An arginine on a strand of the target offered a binder two kinds of grip: a long, charged side chain and a backbone available for hydrogen bonding. The target was a DUF2188 domain-containing protein from Pseudomonadaceae, possibly a single domain of it, and the binder was a nanobody. Every structure and binding effect described here was computed rather than measured.

Target sequence: MDKYHVNPTPMGWELTDQQSQETVLRTLTKDEMFTGLDSLMEGKTASVEVYDRHGTLEEERPYPGSSHPVSTR

Starting nanobody: QVQLVETGGGLVQAGGSLRLSCAASGRSISTYIMAWFRQAPGTEREFVALIIPGGGTIYADSVKGRFVISRDNDKNMAYLQMNSLKSEDTAIYYCGAAKTVWYSGRIFESAYAYWGQGTQVTVSS

Numbering ran sequentially along each chain, without an antibody scheme. Below, substituted residues belong to the binder and their contact partners to the target. Each mutant was built on and compared with the incumbent, the best design so far.

The first mutant paired p.Gly56Ile in CDR2 with p.Tyr103Gly in CDR3. Gly56 had grazed Leu40 and Lys44, while Tyr103 had packed against Leu25, Thr27, Glu32, Thr35 and Gly36 and made a backbone hydrogen bond with Arg26. Per the model, binding moved sharply downward, and no reliable pose emerged. Either crowding at 56 or the loss of the side chain at 103 could have been responsible.

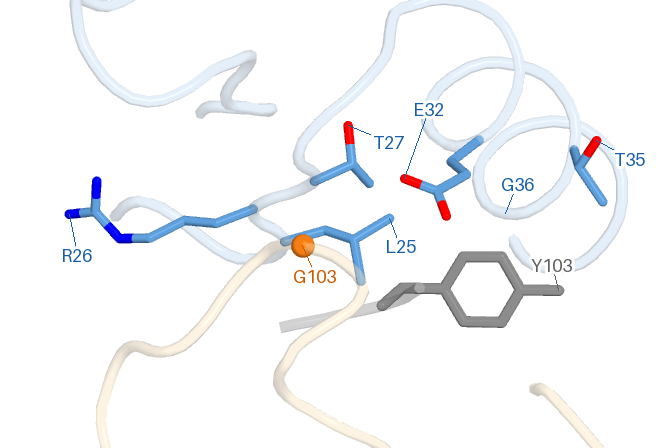
The p.Tyr103Gly substitution, laid onto the earlier pose near target Arg26 and Glu32, with the old side chain gray, the new residue orange and the target's residues blue. Only one of the repeated predictions is pictured each time, with dashes for its possible hydrogen bonds; only those that persist from model to model count as bonds in the text.

Next, p.Val101Pro and p.Tyr103Phe altered two residues hydrogen-bonded to the target's backbone, Val101 at Val24 and Arg26, and Tyr103 at Arg26. The predicted interaction lost much of its strength, and its geometry became uncertain. Proline lacks an amide hydrogen and may have broken the backbone pairing, although the missing tyrosine hydroxyl could also have mattered.

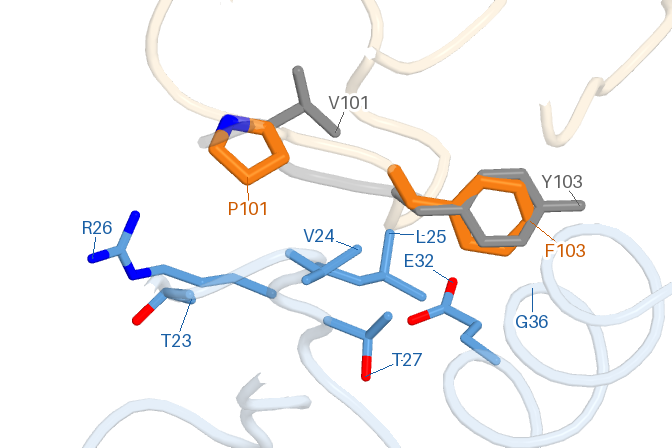
Substitutions p.Val101Pro and p.Tyr103Phe beside target Val24, Arg26 and Glu32.

In CDR2, p.Gly56Ala and p.Ile58Leu replaced the glycine skirting Leu40 and Lys44 and an isoleucine resting on Leu40. The predicted affinity fell. With no trustworthy pose, the contacts offered no explanation.

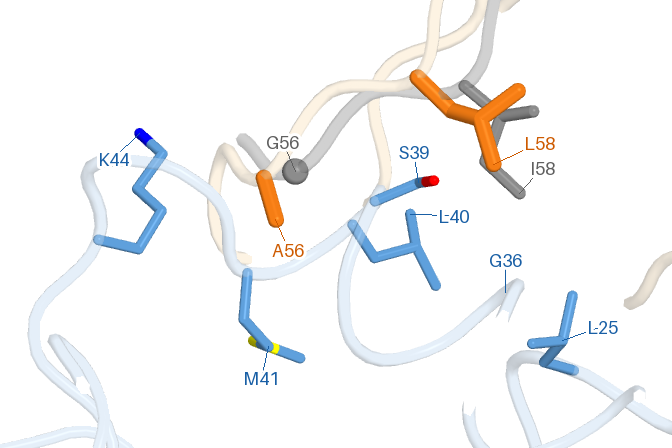
Substitutions p.Gly56Ala and p.Ile58Leu near target Leu40 and Lys44.

The single substitution p.Gly54Lys changed a CDR2 residue that had only brushed Asp2, Tyr4 and Lys44. Once it was made, the modelled interaction was strengthened, and this mutant became the incumbent. Lys54 formed salt bridges with Asp2 and Asp17, a hydrogen bond to Gln19 and a backbone hydrogen bond to Lys44. Its long, positive side chain apparently reached an acidic patch that glycine had left unused.

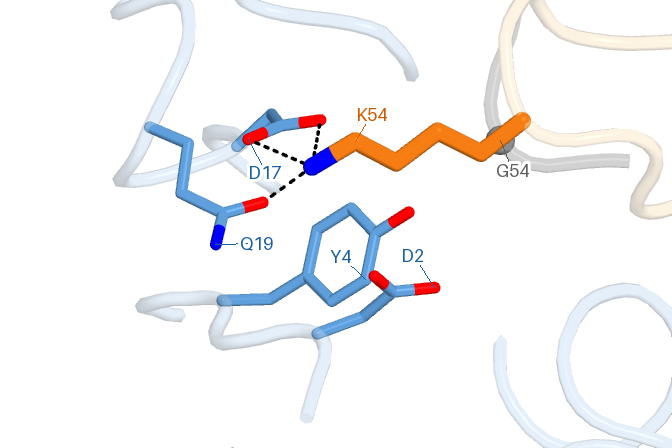
Substitution p.Gly54Lys among target Asp2, Tyr4, Asp17 and Gln19.

The pair p.Ile33Met, in CDR1, and p.Ile52Tyr, in CDR2, replaced isoleucines lying against Val24 and Leu40, respectively. Computed binding moved far downward, and the binder could not be placed with confidence. These hydrophobic contacts may have needed compact, branched side chains.

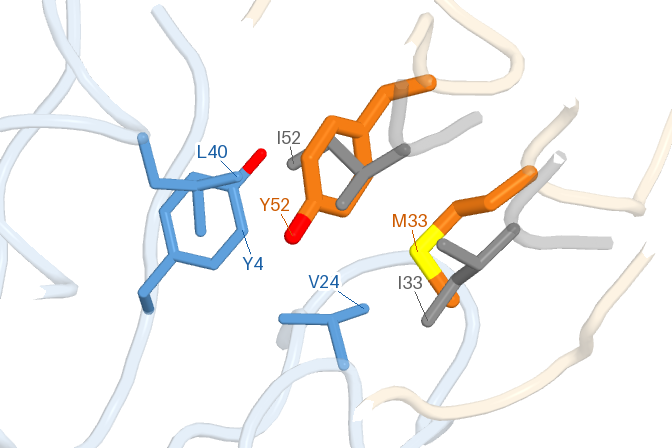
Substitutions p.Ile33Met and p.Ile52Tyr near target Tyr4, Val24 and Leu40.

Two threonines were exchanged in p.Thr57Lys and p.Thr100Gln. The backbone of Thr57 had hydrogen-bonded to Ser39, and Thr100 had bonded to the backbone of Thr23. The predicted interaction roughly kept its strength, so the incumbent stayed. Lys57 only skimmed Ser39 and Leu40, but Gln100 packed against and hydrogen-bonded to Arg26, and Val101 regained a backbone bond with Val24. Gains and losses may have cancelled.

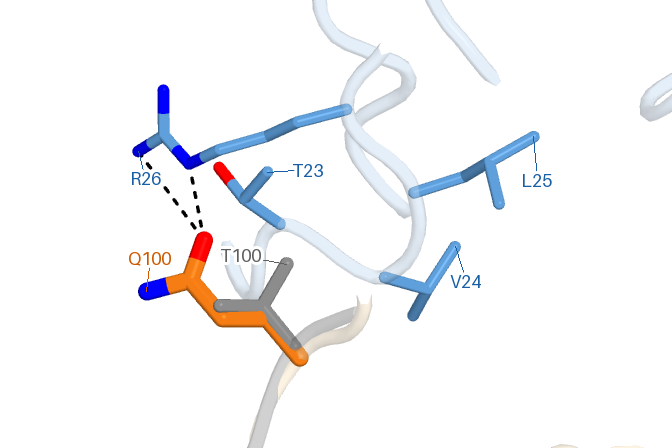
Substitution p.Thr100Gln alongside target Thr23 through Arg26.

The substitution p.Val101Phe enlarged a residue whose backbone had paired with Arg26. The predicted affinity dropped. That bond survived, and new ones joined binder Lys64 to Glu42 and binder Gly105 to Glu32, but Thr57 lost Ser39 and Tyr103 lost Leu25. The ring probably nudged the binder out of its earlier fit.

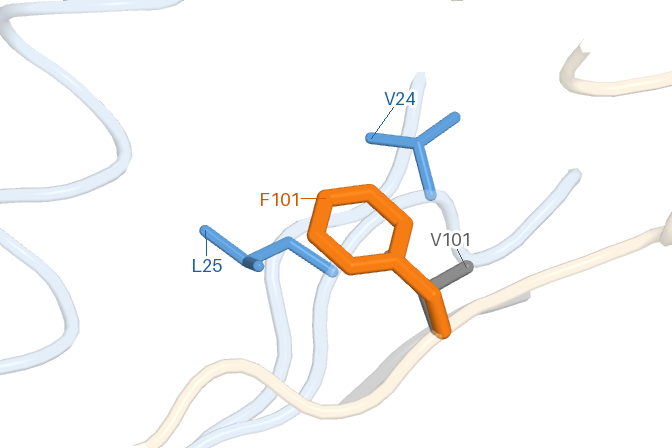
Substitution p.Val101Phe beside target Val24 and Leu25.

Then p.Gly56Ala was combined with p.Thr57Ile, altering the light touch on Leu40 and Lys44 and the residue bonded to Ser39. The modelled interaction was badly undermined. Ala56 packed against Leu40 and Lys44, and contacts appeared elsewhere, but Ile57 lacked the Ser39 bond. Lys57 had lost that bond in a mutant with no net cost, so suspicion fell on position 56, where the loop may have needed a backbone shape accessible to glycine.

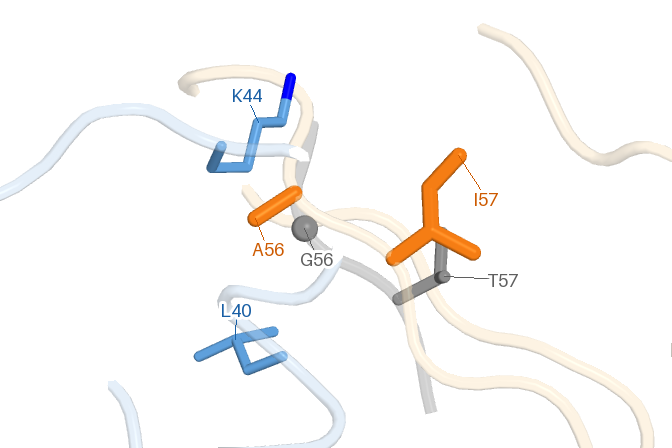
Substitutions p.Gly56Ala and p.Thr57Ile near target Leu40 and Lys44.

In CDR3, p.Thr100Ser and p.Ser104Gly trimmed the threonine bonded to Thr23 and a serine at the fringe of Leu28 and Glu32. Per the model, binding moved neither clearly up nor down, and the incumbent was kept. Ser100 lay against Thr23 and Val24 and hydrogen-bonded to Arg26, while Gly104 just reached Glu32. Position 100 seemed to accept several polar side chains.

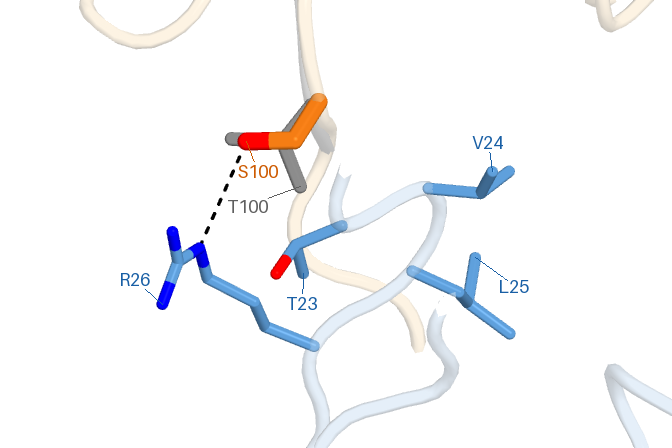
Substitution p.Thr100Ser alongside target Thr23 through Arg26.

The mutant with p.Lys54Asn and p.Tyr103Trp changed the lysine bridging Asp2 and Asp17 and the tyrosine spanning Leu25 to Gly36. Its predicted interaction lost strength against the incumbent. Asn54 hydrogen-bonded to Asp2 and Tyr4, while Trp103 retained most of the tyrosine's contacts but not Thr35 or Gly36. Losing the salt bridges was a likely cause, though it was not isolated.

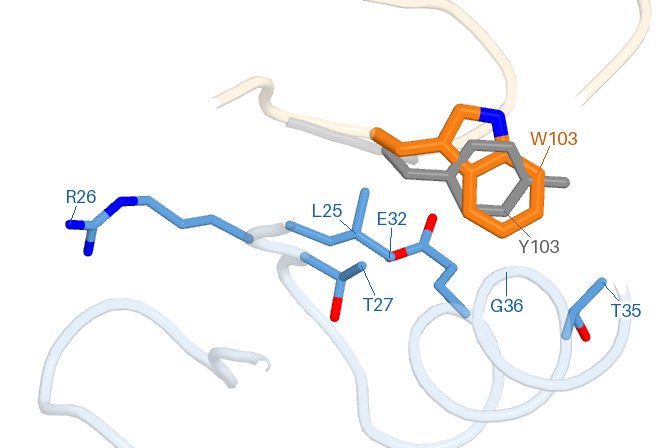
Substitution p.Tyr103Trp near target Leu25, Thr27, Glu32, Thr35 and Gly36.

The substitutions p.Gly55Val and p.Thr100Leu replaced a glycine that had grazed Lys44 and the threonine bonded to Thr23. The computed affinity fell steeply, leaving no dependable pose. Valine may have strained CDR2, or leucine may have cost position 100 its side-chain hydrogen bonding.

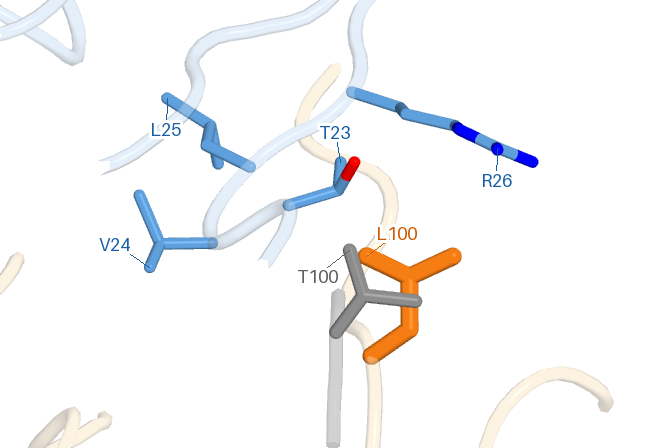
Substitution p.Thr100Leu beside target Thr23 through Arg26.

Next came p.Gly56Leu, at the edge of Leu40 and Lys44, with p.Thr100Gln, at the Thr23 contact. The predicted interaction was severely weakened, and no convincing complex formed. Because Gln100 had been tolerated earlier, leucine at 56 was the likelier cause.

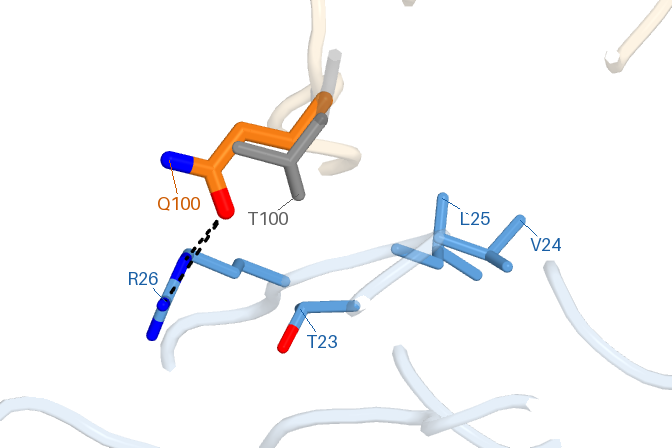
Substitution p.Thr100Gln near target Thr23 through Arg26.

Two leucines entered through p.Ile58Leu and p.Tyr103Leu, replacing the isoleucine on Leu40 and the broadly packed tyrosine. Modelled binding moved upward, making this the incumbent. Leu103 kept only the backbone bond with Arg26, Leu58 touched the target lightly, and Ile52 left Leu40. However, Thr100 now packed against Thr23 and Arg26, and Val101 again paired with Val24. A smaller residue at 103 may have let CDR3 settle along the strand, but neither leucine was tested alone.

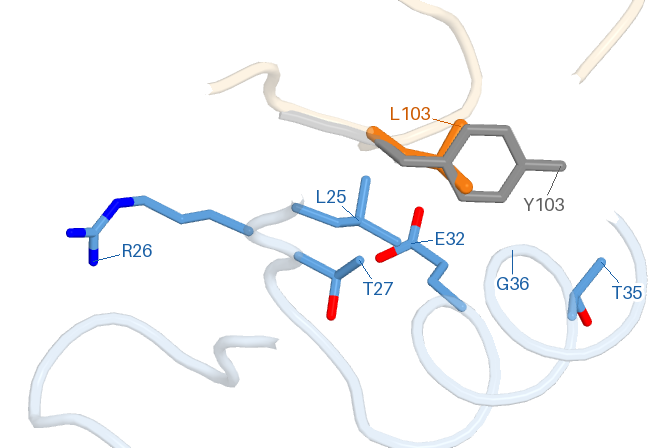
Substitution p.Tyr103Leu near target Leu25, Arg26, Thr27 and Glu32.

The pair p.Ile33Val and p.Val101Leu shortened the isoleucine on Val24 and lengthened the valine paired with Val24 and Arg26. The predicted interaction lost considerable strength. Leu101 kept both backbone bonds and added packing on Leu25 and Leu40, but Val33 made no lasting contact and binder Trp102 lost Thr27. As with phenylalanine, bulk at 101 may have displaced its neighbours, although the gap at 33 was also a plausible cause.

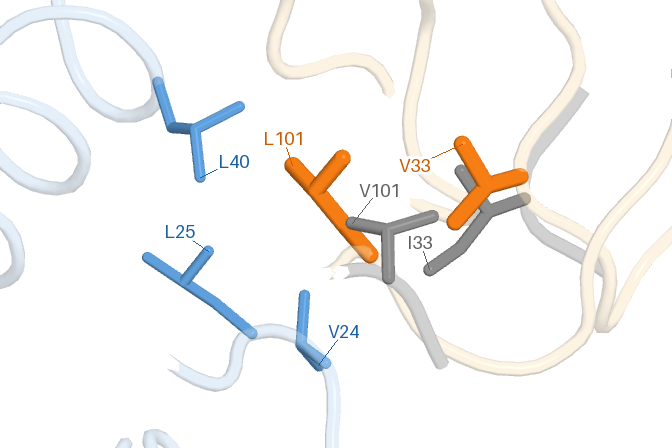
Substitutions p.Ile33Val and p.Val101Leu near target Val24, Leu25 and Leu40.

In CDR3, p.Ser104Leu and p.Ala111Asp changed a serine now resting on Leu28 and an alanine without a steady partner. The predicted affinity rose, and the mutant became the incumbent. Leu104 packed against Leu28, Leu58 settled onto Leu40 and Leu103 reached Glu32. A hydrophobic partner plausibly suited Leu28, though Asp111, also without a steady contact, could have helped indirectly.

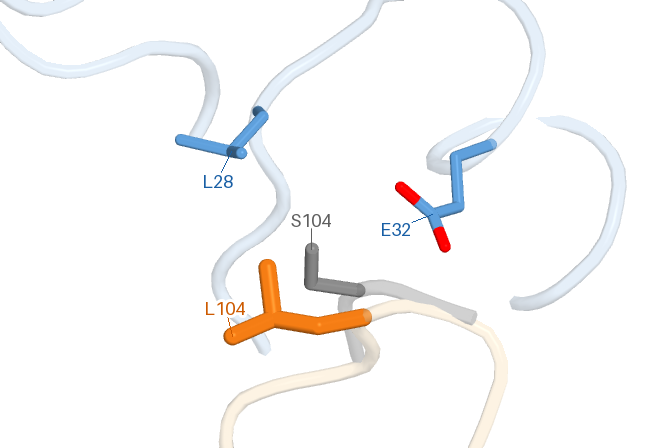
Substitution p.Ser104Leu beside target Leu28 and Glu32.

The substitutions p.Leu103Trp and p.Leu104Gly replaced the leucines on Glu32 and Leu28. The modelled interaction was essentially preserved, and the incumbent remained. Trp103 kept the Arg26 backbone bond and packed against Leu25, perhaps offsetting the loss of Leu28 by Gly104 and of Ser39 by Thr57.

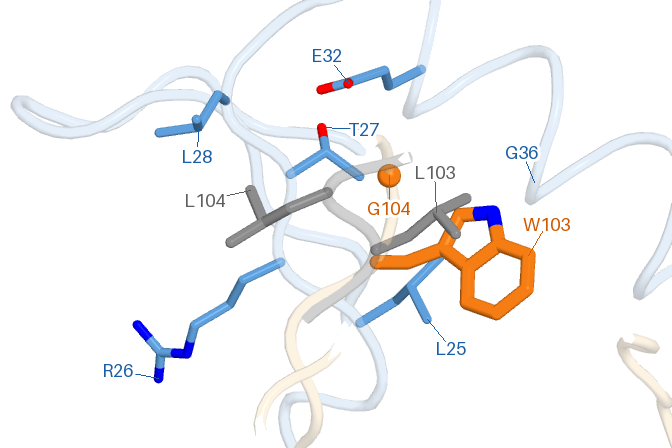
Substitutions p.Leu103Trp and p.Leu104Gly near target Leu25, Arg26, Leu28 and Glu32.

The best design overall carried p.Gly54Lys, p.Ile58Leu, p.Tyr103Leu, p.Ser104Leu and p.Ala111Asp. It was predicted to bind far better than the starting nanobody, with a confidently modelled interface.

Final nanobody: QVQLVETGGGLVQAGGSLRLSCAASGRSISTYIMAWFRQAPGTEREFVALIIPKGGTLYADSVKGRFVISRDNDKNMAYLQMNSLKSEDTAIYYCGAAKTVWLLGRIFESDYAYWGQGTQVTVSS

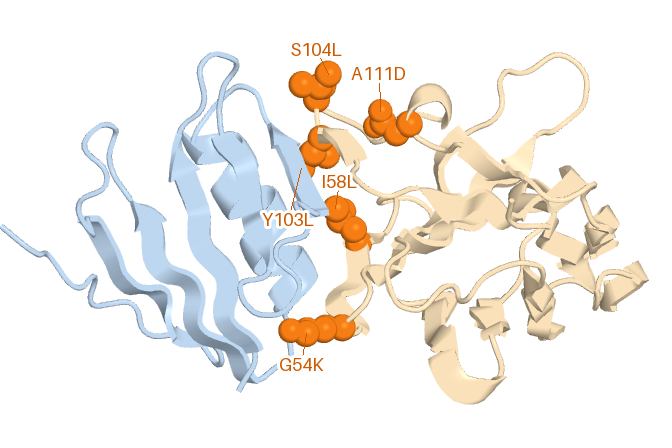
The whole final complex, with the target pale blue, the binder pale orange and the side chains that differ from the start as orange spheres.

The predictions favored a binder whose CDR3 backbone paired, through positions 101 and 103, with target Val24 and Arg26. That meant a polar residue at 100, a compact valine at 101 and Trp102, never varied, lying across target Met11 and Arg26 through Leu28. Leucines served at 103 and 104, with tryptophan and glycine a comparable pair. The clearest single preference was lysine at 54, facing target Asp2 and Asp17. Binder Ile33, Ile52 and Leu58 covered target Val24 and Leu40. The predictions disfavored phenylalanine at 101 and, on evidence from paired substitutions only, proline or leucine there, leucine at 100, glycine at 103, and replacement of Ile33, Ile52, Gly55 or Gly56.